Biochemist: The target is a DUF6906 domain-containing protein from Bacillus infantis.

Target sequence: MSEEKKKRNKSEFPRWIELTYYDEKTGGILKYTGSAGDPNALFNLFDRLNLRKADVVQIFSNEHLIGEEEKNKLFDWVDKKRREKAEQMKNGKSPSRKQKEALQQANLDPAKHLIVKNLTKELHVINIETQRVAVIPA

Starting minibinder: VEALKELVDEFYDLMMNAQEILDNWVDEVDDDEEGALEEKQRRQEIAHDIGHTMFKTYKRLKRLYKEAKREEEAAAA

Modelled complex:
């Protein structure tokens, strides 16, 4: 009895997710539902749908409606994971002085970008905050 | 008890694989084609029905395993 009072981890998986959102591509409201098996699967769900917080109408997790404060925390977490993914998976490198100038000429912030491909005629760069990739002149 | 644990683990993997297949099936809808919204909605409804049934079944299997494990531990005490 008393040992069952141990604080449980509130991050329970798998979770059944129901996500109602505005879909820019079709111009309508869609509802994604599915199981998220772990935190990485949950992140991949939001990353795959490429949703902004403003596009999301409603979220249920394990059939409980997610309130506004919890939704804010969820999207803060998603944005953090997007940033970590950009730093880890692309083996991105800090831009050299010449590469920083190329970024500035393309109206991109050099402090927020990593170089993921350095080709003869072009640079492939990734924004560490948004995980958006851009191709700019080298 | 160990066979039941193996079944639970195998069902989990099947459930996750099915989820990915259903997600891709919805994504196959050409957004530029007339009626894309309605077709995506239709496919999402089907994916919901299948996925939710699998999720509930997994939860029941895991509950059965937890009960069997608890009984095993009680018998050992």
């Amino acid at each position: 009895m008393s040992e069952e009072k141990k604080k449980r981890n509130k991050s329970e998986f798998p979770r059944w997710i129901e996500l109602t959102y505005y879909d820019e591509k079709t111009g309508g409201i869609l509802k994604y539902t599915g199981s998220a098996g772990d935190p990485n699967a949950l992140f991949n769900l939001f990353d795959r749908l490429n949703l902004r917080k403003a596009d999301v109408v409603q979220i249920f997790s394990n059939e409980h409606l997610i309130g506004e404060e919890e939704k804010n925390k969820l999207f803060d977490w998603v944005d953090k994971k997007r940033r970590e993914k950009a730093e880890q998976m692309k083996n991105g490198k800090s831009p050299s002085r010449k590469q920083k100038e190329a970024l500035q000429q393309a109206n991109l912030d050099p402090a927020k970008h990593l170089i993921v491909k350095n080709l003869t005629k072009e640079l492939h760069v990734i924004n560490i905050e948004t995980q958006r990739v851009a191709v700019i002149p080298a | 008890v160990e066979a039941l644990k193996e079944l639970v683990d195998e069902f989990y993997d099947l459930m996750m694989n099915a989820q990915e297949i259903l997600d891709n099936w919805v994504d196959e809808v050409d957004d530029d084609e007339e009626g894309a919204l309605e077709e995506k909605q239709r496919r999402q409804e089907i994916a919901h029905d299948i996925g939710h049934t699998m999720f509930k079944t997994y939860k029941r299997l895991k509950r059965l395993y937890k009960e069997a494990k608890r009984e095993e531990e009680a018998a050992a005490a």

Structural biologist: Every structure and binding effect here is a computed prediction, and none has been measured.

Biochemist: The binder's Gln41, in helix 2, hydrogen-bonds to the backbone of target Ile29. In which direction does Gln41Ile push binding?

Structural biologist: Nowhere much, by prediction. Isoleucine gives up the hydrogen bond but rests against target Leu30, while binder Lys40 and Gln44 gain bonds to target Asp23 and Tyr21. These changes may cancel out. The starting design remains the parent sequence.

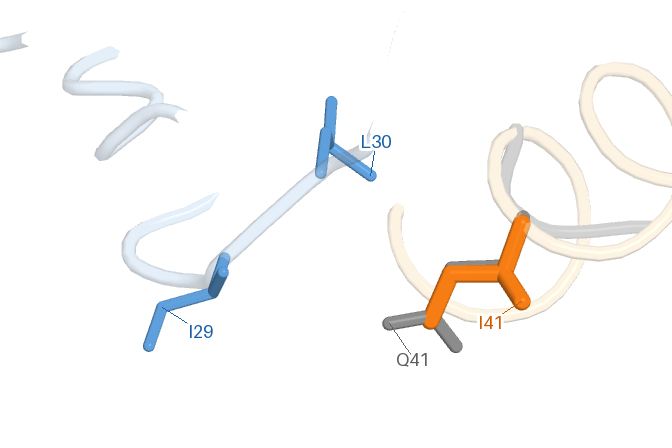
Gln41Ile beside target Ile29 and Leu30, with the old side chain gray, the new one orange and target residues blue. Only one of the repeated predictions is pictured each time, with dashes for its possible hydrogen bonds; the discussion ignores those that don't recur across predictions.

Biochemist: Binder Tyr12, in helix 1, lies against target Pro14 and hydrogen-bonds to the Gly37 backbone. Does the Tyr12Ile mutant retain less affinity than the parent sequence?

Structural biologist: Yes, it is predicted to retain less. The binder docks differently, with Ile12 meeting target Val57 and Gln58. Lacking both ring and hydroxyl, isoleucine probably cannot hold the original arrangement.

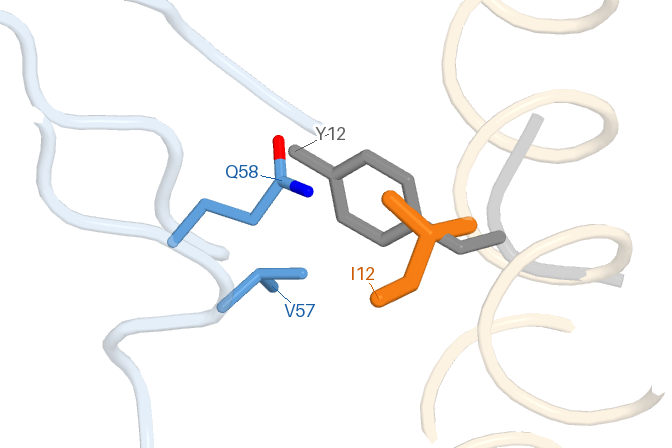
Tyr12Ile near target Val57 and Gln58, with the old binder overlaid on the new pose.

Biochemist: Binder Gln19, in helix 1, touches target Gly34 and bonds to the Ser35 backbone. Gln44, in helix 2, touches target Leu30 and bonds to the Lys31 backbone. Does Gln19Leu + Gln44Glu bind more tightly or more loosely?

Structural biologist: Far more loosely in the prediction, with no reliable bound structure. Neither new side chain can donate a hydrogen bond, which may matter along this target strand, but I cannot separate their effects.

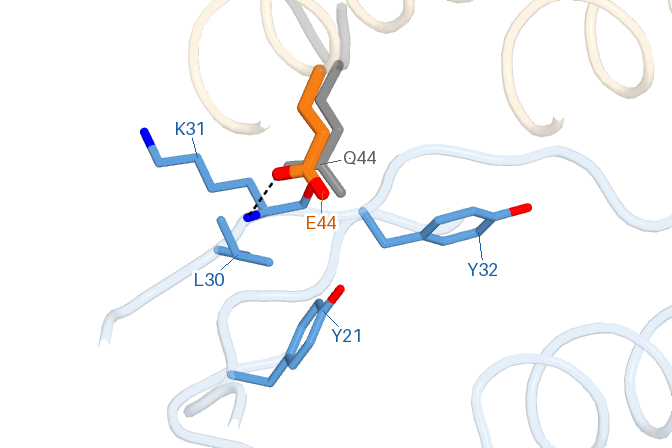
Gln44Glu with target Tyr21, Leu30, Lys31 and Tyr32.

Biochemist: In binder helix 2, Leu37 contacts target Thr26, Gly28 and Leu30, while Phe55 covers Pro14, Arg15 and Trp16. Should Leu37Val + Phe55Leu be considered a downgrade?

Structural biologist: Yes, a large predicted downgrade, without a trustworthy pose. Both side chains shrink, plausibly loosening two separate patches of packing, though either could be responsible.

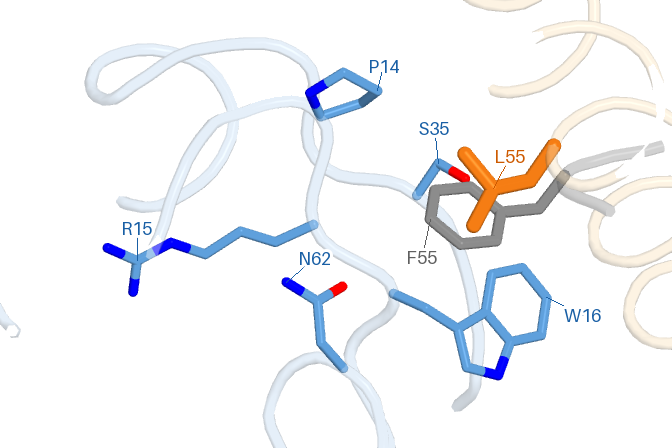
Phe55Leu with target residues including Pro14, Arg15 and Trp16.

Biochemist: Binder Ala36, in helix 2, only grazes target Thr26. Does Ala36Leu give the target a stronger partner?

Structural biologist: No, a weaker one, as modelled. Leucine merely brushes target Lys25 and Thr26, and binder Asp31 moves away from target Lys25 and Asp23. The extra bulk may disturb its surroundings without adding useful packing.

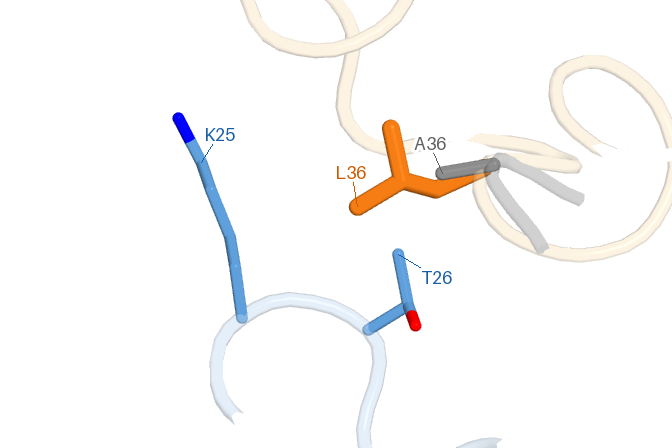
Ala36Leu beside target Lys25 and Thr26.

Biochemist: Back to binder Gln41 and its bond to the target's Ile29 backbone. Would Gln41Asp bind less well than the parent sequence?

Structural biologist: Yes, less well, the prediction says. The pose changes and Asp41 finds no stable contact. Isoleucine also lost that bond but offered packing instead, whereas the short, charged aspartate seems to offer nothing in return.

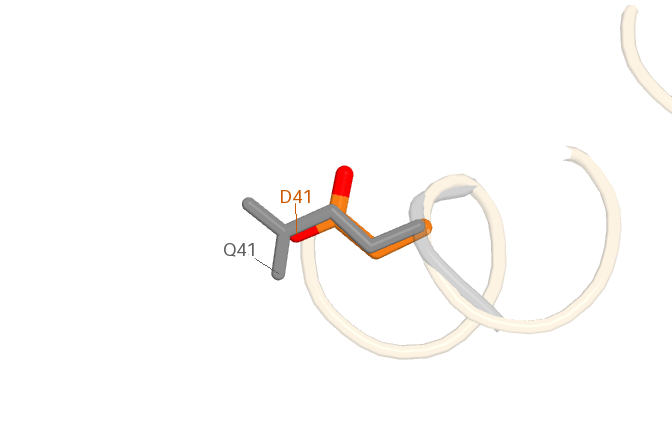
Gln41Asp, with the old binder overlaid on the new pose and no target residue close enough to draw.

Biochemist: Binder Gln44 touches target Leu30 and bonds to the Lys31 backbone, and Tyr58, further along helix 2, leans on target Pro14. Which way does Gln44Asn + Tyr58Arg move binding?

Structural biologist: It stays about level in the prediction. Asn44 loses Leu30 but keeps the backbone bond, and Arg58 still meets Pro14. Preserving those two contacts may be enough. Neither mutation is carried forward.

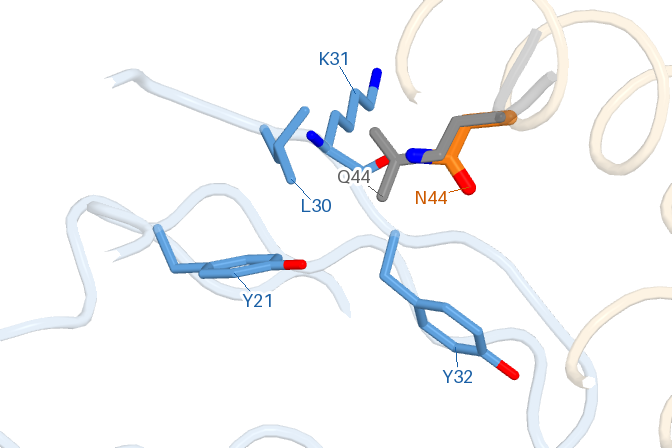
Gln44Asn with target Tyr21, Leu30, Lys31 and Tyr32.

Biochemist: Asp31, in the loop between the binder's helices, touches target Lys25 and sits near target Asp23. Binder Gln41 bonds to the target's Ile29 backbone. Does Asp31Ala + Gln41Arg retain less affinity?

Structural biologist: No, it is predicted to hold more, and it becomes the parent sequence. Ala31 still touches Lys25, and Arg41 keeps the backbone bond. Removing a negative charge beside target Asp23 probably relieves repulsion, although this mutant alone cannot assign the credit.

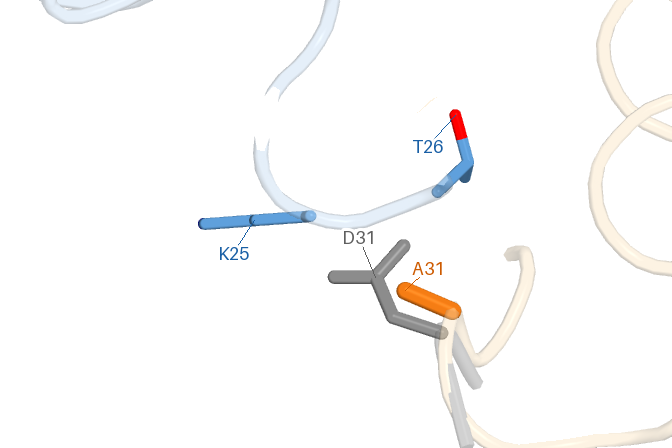
Asp31Ala beside target Lys25 and Thr26.

Biochemist: In this parent sequence, binder His52 in helix 2 rests on target Trp16. Is binding tighter or looser with His52Phe?

Structural biologist: Tighter, as computed, so Phe52 joins the parent sequence. It also rests on Trp16, and a larger, less polar ring likely suits tryptophan's aromatic surface better. Elsewhere, binder Gln19 gains packing on target Ser35, and binder Met15 leaves target Pro14.

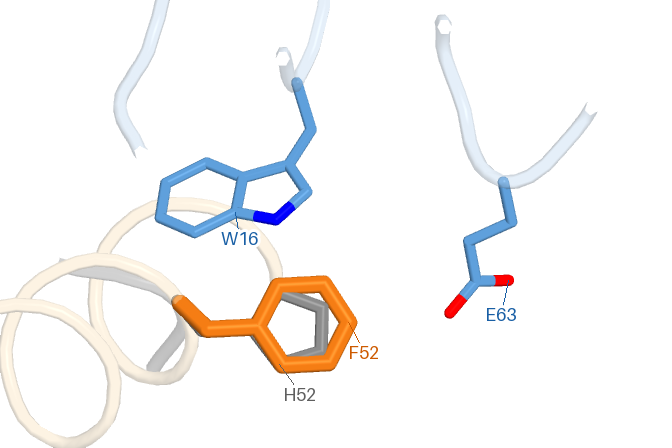
His52Phe with target Trp16 and Glu63.

Biochemist: Binder Tyr12 now contacts target Pro14, and Leu37 spans target Thr26, Gly28 and Leu30. Is Tyr12His + Leu37Glu a downgrade?

Structural biologist: Yes, a predicted downgrade. His12 keeps Pro14, which binder Met15 also touches again, but Glu37 retains only Gly28. A carboxylate is probably a poor match for a patch that includes Leu30, though the histidine may contribute too.

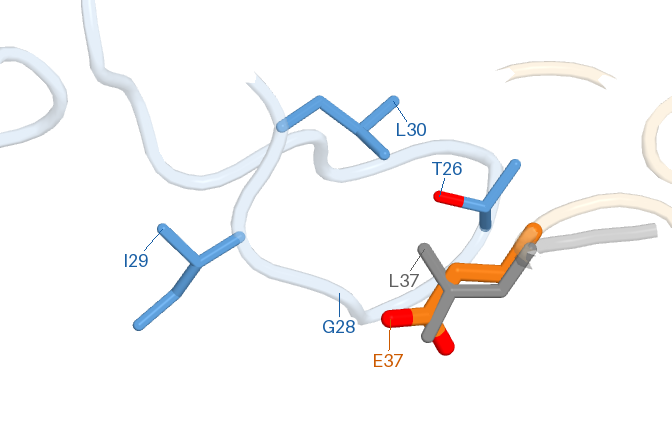
Leu37Glu with target Thr26, Gly28, Ile29 and Leu30.

Biochemist: Binder Ala36 still makes only glancing contact with target Thr26. Does Ala36Ile make a stronger partner?

Structural biologist: No, the model gives a weaker one. Ile36 has no lasting target contact. Binder Gln44 trades a bond to target Tyr21 for packing on Leu30, and binder Tyr12 regains its Gly37 bond. Those shifts don't clearly explain the loss. Since leucine also did worse, alanine's small size and strong helix preference may suit this position.

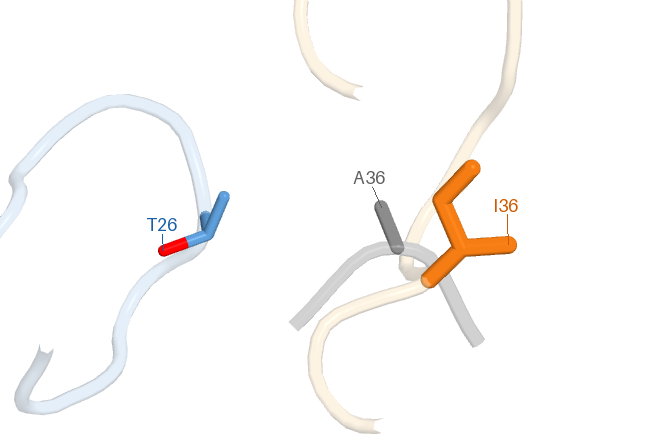
Ala36Ile near target Thr26.

Biochemist: Binder Gln19 lies on target Gly34 and Ser35, bonding to the latter's backbone, and Phe52 lies on Trp16. Would Gln19Tyr + Phe52Arg bind less well?

Structural biologist: Yes, far less well by prediction, and no convincing complex emerges. Tyrosine may be too bulky so close to the target backbone, and arginine replaces a favorable ring with a flexible, charged chain. Their shares of the loss are unknown.

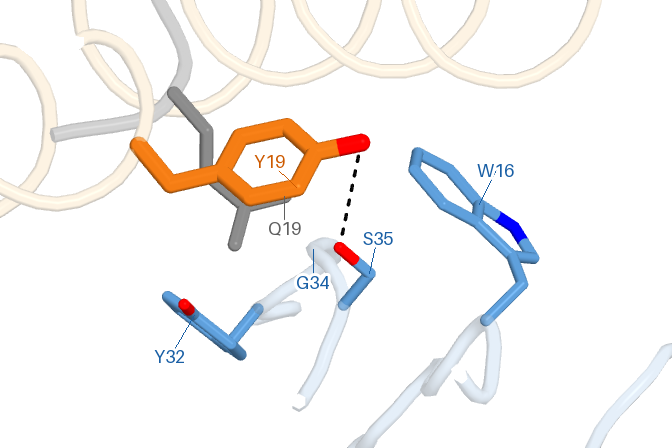
Gln19Tyr with target Trp16, Tyr32, Gly34 and Ser35.

Biochemist: Take binder Gln19 again, on target Gly34 and Ser35, together with Lys40 in helix 2, which touches target Leu30. Where does Gln19His + Lys40Ala push binding?

Structural biologist: Sharply downward, in the prediction. Yet His19 keeps glutamine's contacts, adding target Trp16 and another bond to Ser35, and Ala40 still touches Leu30. Binder Tyr12 shifts from target Pro14 to Gly37, and binder His48 loses its bond to target Thr33. Those losses may matter, but the contacts don't account for so large a drop.

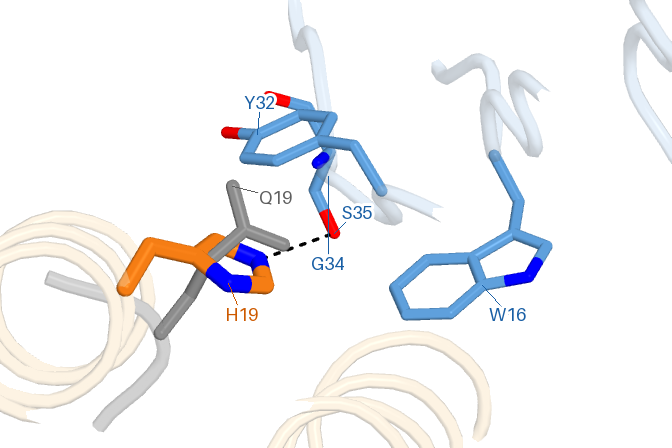
Gln19His with target Trp16, Tyr32, Gly34 and Ser35.

Biochemist: Binder Arg41 bonds to the backbone of target Ile29. Does the reversion Arg41Gln retain less affinity than the parent sequence?

Structural biologist: No, its predicted affinity is about the same. Glutamine makes the same bond, and binder Gln44 adds packing on target Leu30 and Lys31. The positive charge appears dispensable, which suggests that Asp31Ala drove the earlier paired gain. The parent sequence keeps Arg41.

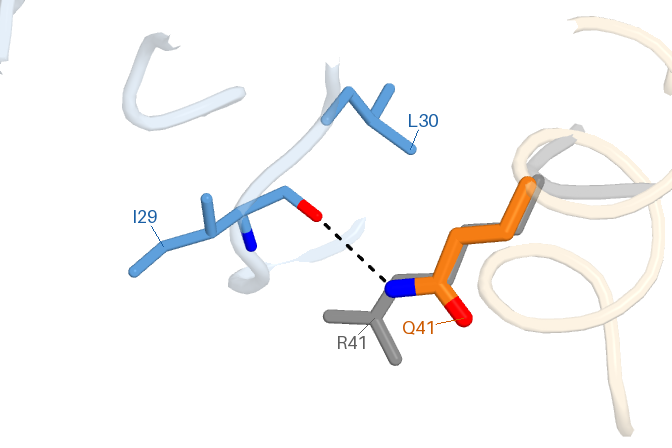
Arg41Gln beside target Ile29 and Leu30.

Biochemist: Binder Asp27, in helix 1, forms a salt bridge with target Arg48, and Arg41 has its Ile29 backbone bond. Does Asp27Glu + Arg41Tyr bind more tightly or more loosely?

Structural biologist: More loosely, as modelled. Glu27 only skims target Arg48 and Leu49, Tyr41 only skims Leu30, and binder Gln19 loses packing on Ser35. Both the salt bridge and the Ile29 bond are gone, and either could matter. Keeping a charge does not guarantee keeping its geometry.

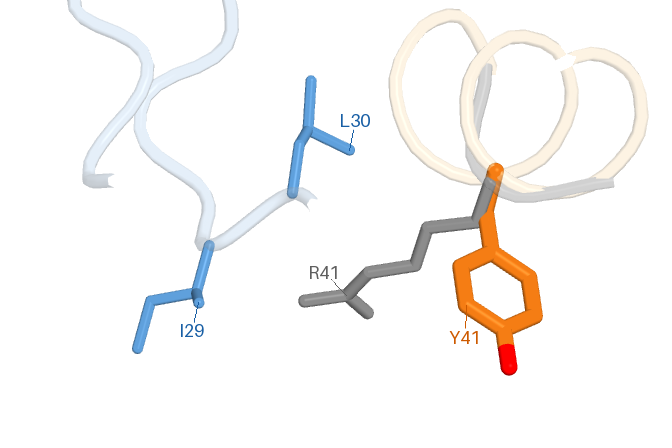
Arg41Tyr beside target Ile29 and Leu30.

Biochemist: Binder Lys66, late in helix 2, has no consistent contact with the target. Should Lys66Glu count as a downgrade?

Structural biologist: No, it is predicted to be essentially a lateral move. Glu66 also stays clear of the target, probably why the charge reversal matters little, although binder Gln19 loses packing on target Ser35. The parent sequence stands.

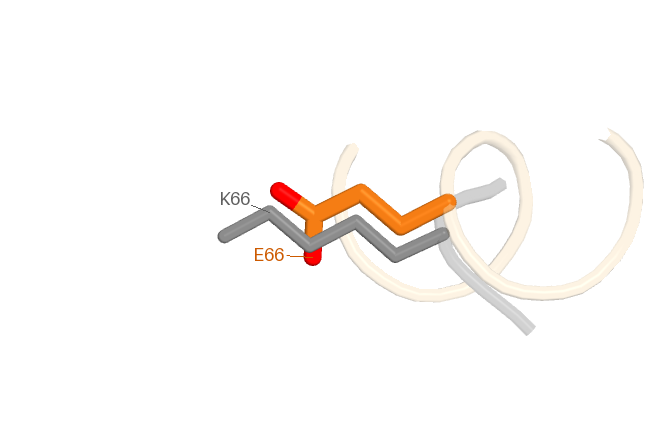
Lys66Glu, with no target residue close enough to draw.

Biochemist: Which design comes out best overall?

Structural biologist: The one carrying Asp31Ala + Gln41Arg + His52Phe. It is predicted to bind far better than the starting design, with a confidently modelled interface.

Final sequence: VEALKELVDEFYDLMMNAQEILDNWVDEVDADEEGALEEKRRRQEIAHDIGFTMFKTYKRLKRLYKEAKREEEAAAA

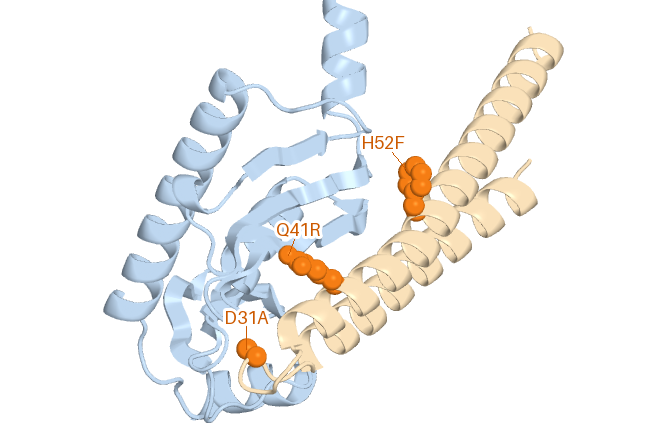
The final complex, with the target pale blue, the binder pale orange and the side chains that differ from the start as orange spheres.

Biochemist: What does this target want from a binder?

Structural biologist: The predictions favor aromatic side chains over target Pro14 to Trp16: the binder's Tyr12, Phe55 and Phe52, the last being the clearest single gain. They also favor nonpolar packing on target Leu30 by binder Leu37, and a small neutral residue at binder position 31, near target Asp23.

Along the target strand, the favored design hydrogen-bonds to the backbone through Gln19, Arg41 and Gln44, with His48 bonding to target Thr33. Glutamine or isoleucine also serves at 41, and asparagine at 44 is tolerated alongside Arg58. Binder Asp23 and Asp27 supply negative charge to target Arg48.

The predictions argue against aspartate at binder position 41, isoleucine at 12, and leucine or isoleucine at 36. Mutants that replace Gln19, Leu37, Phe55 or Asp27 all fare worse too, but each carries a second mutation, so keeping those residues is a more tentative recommendation.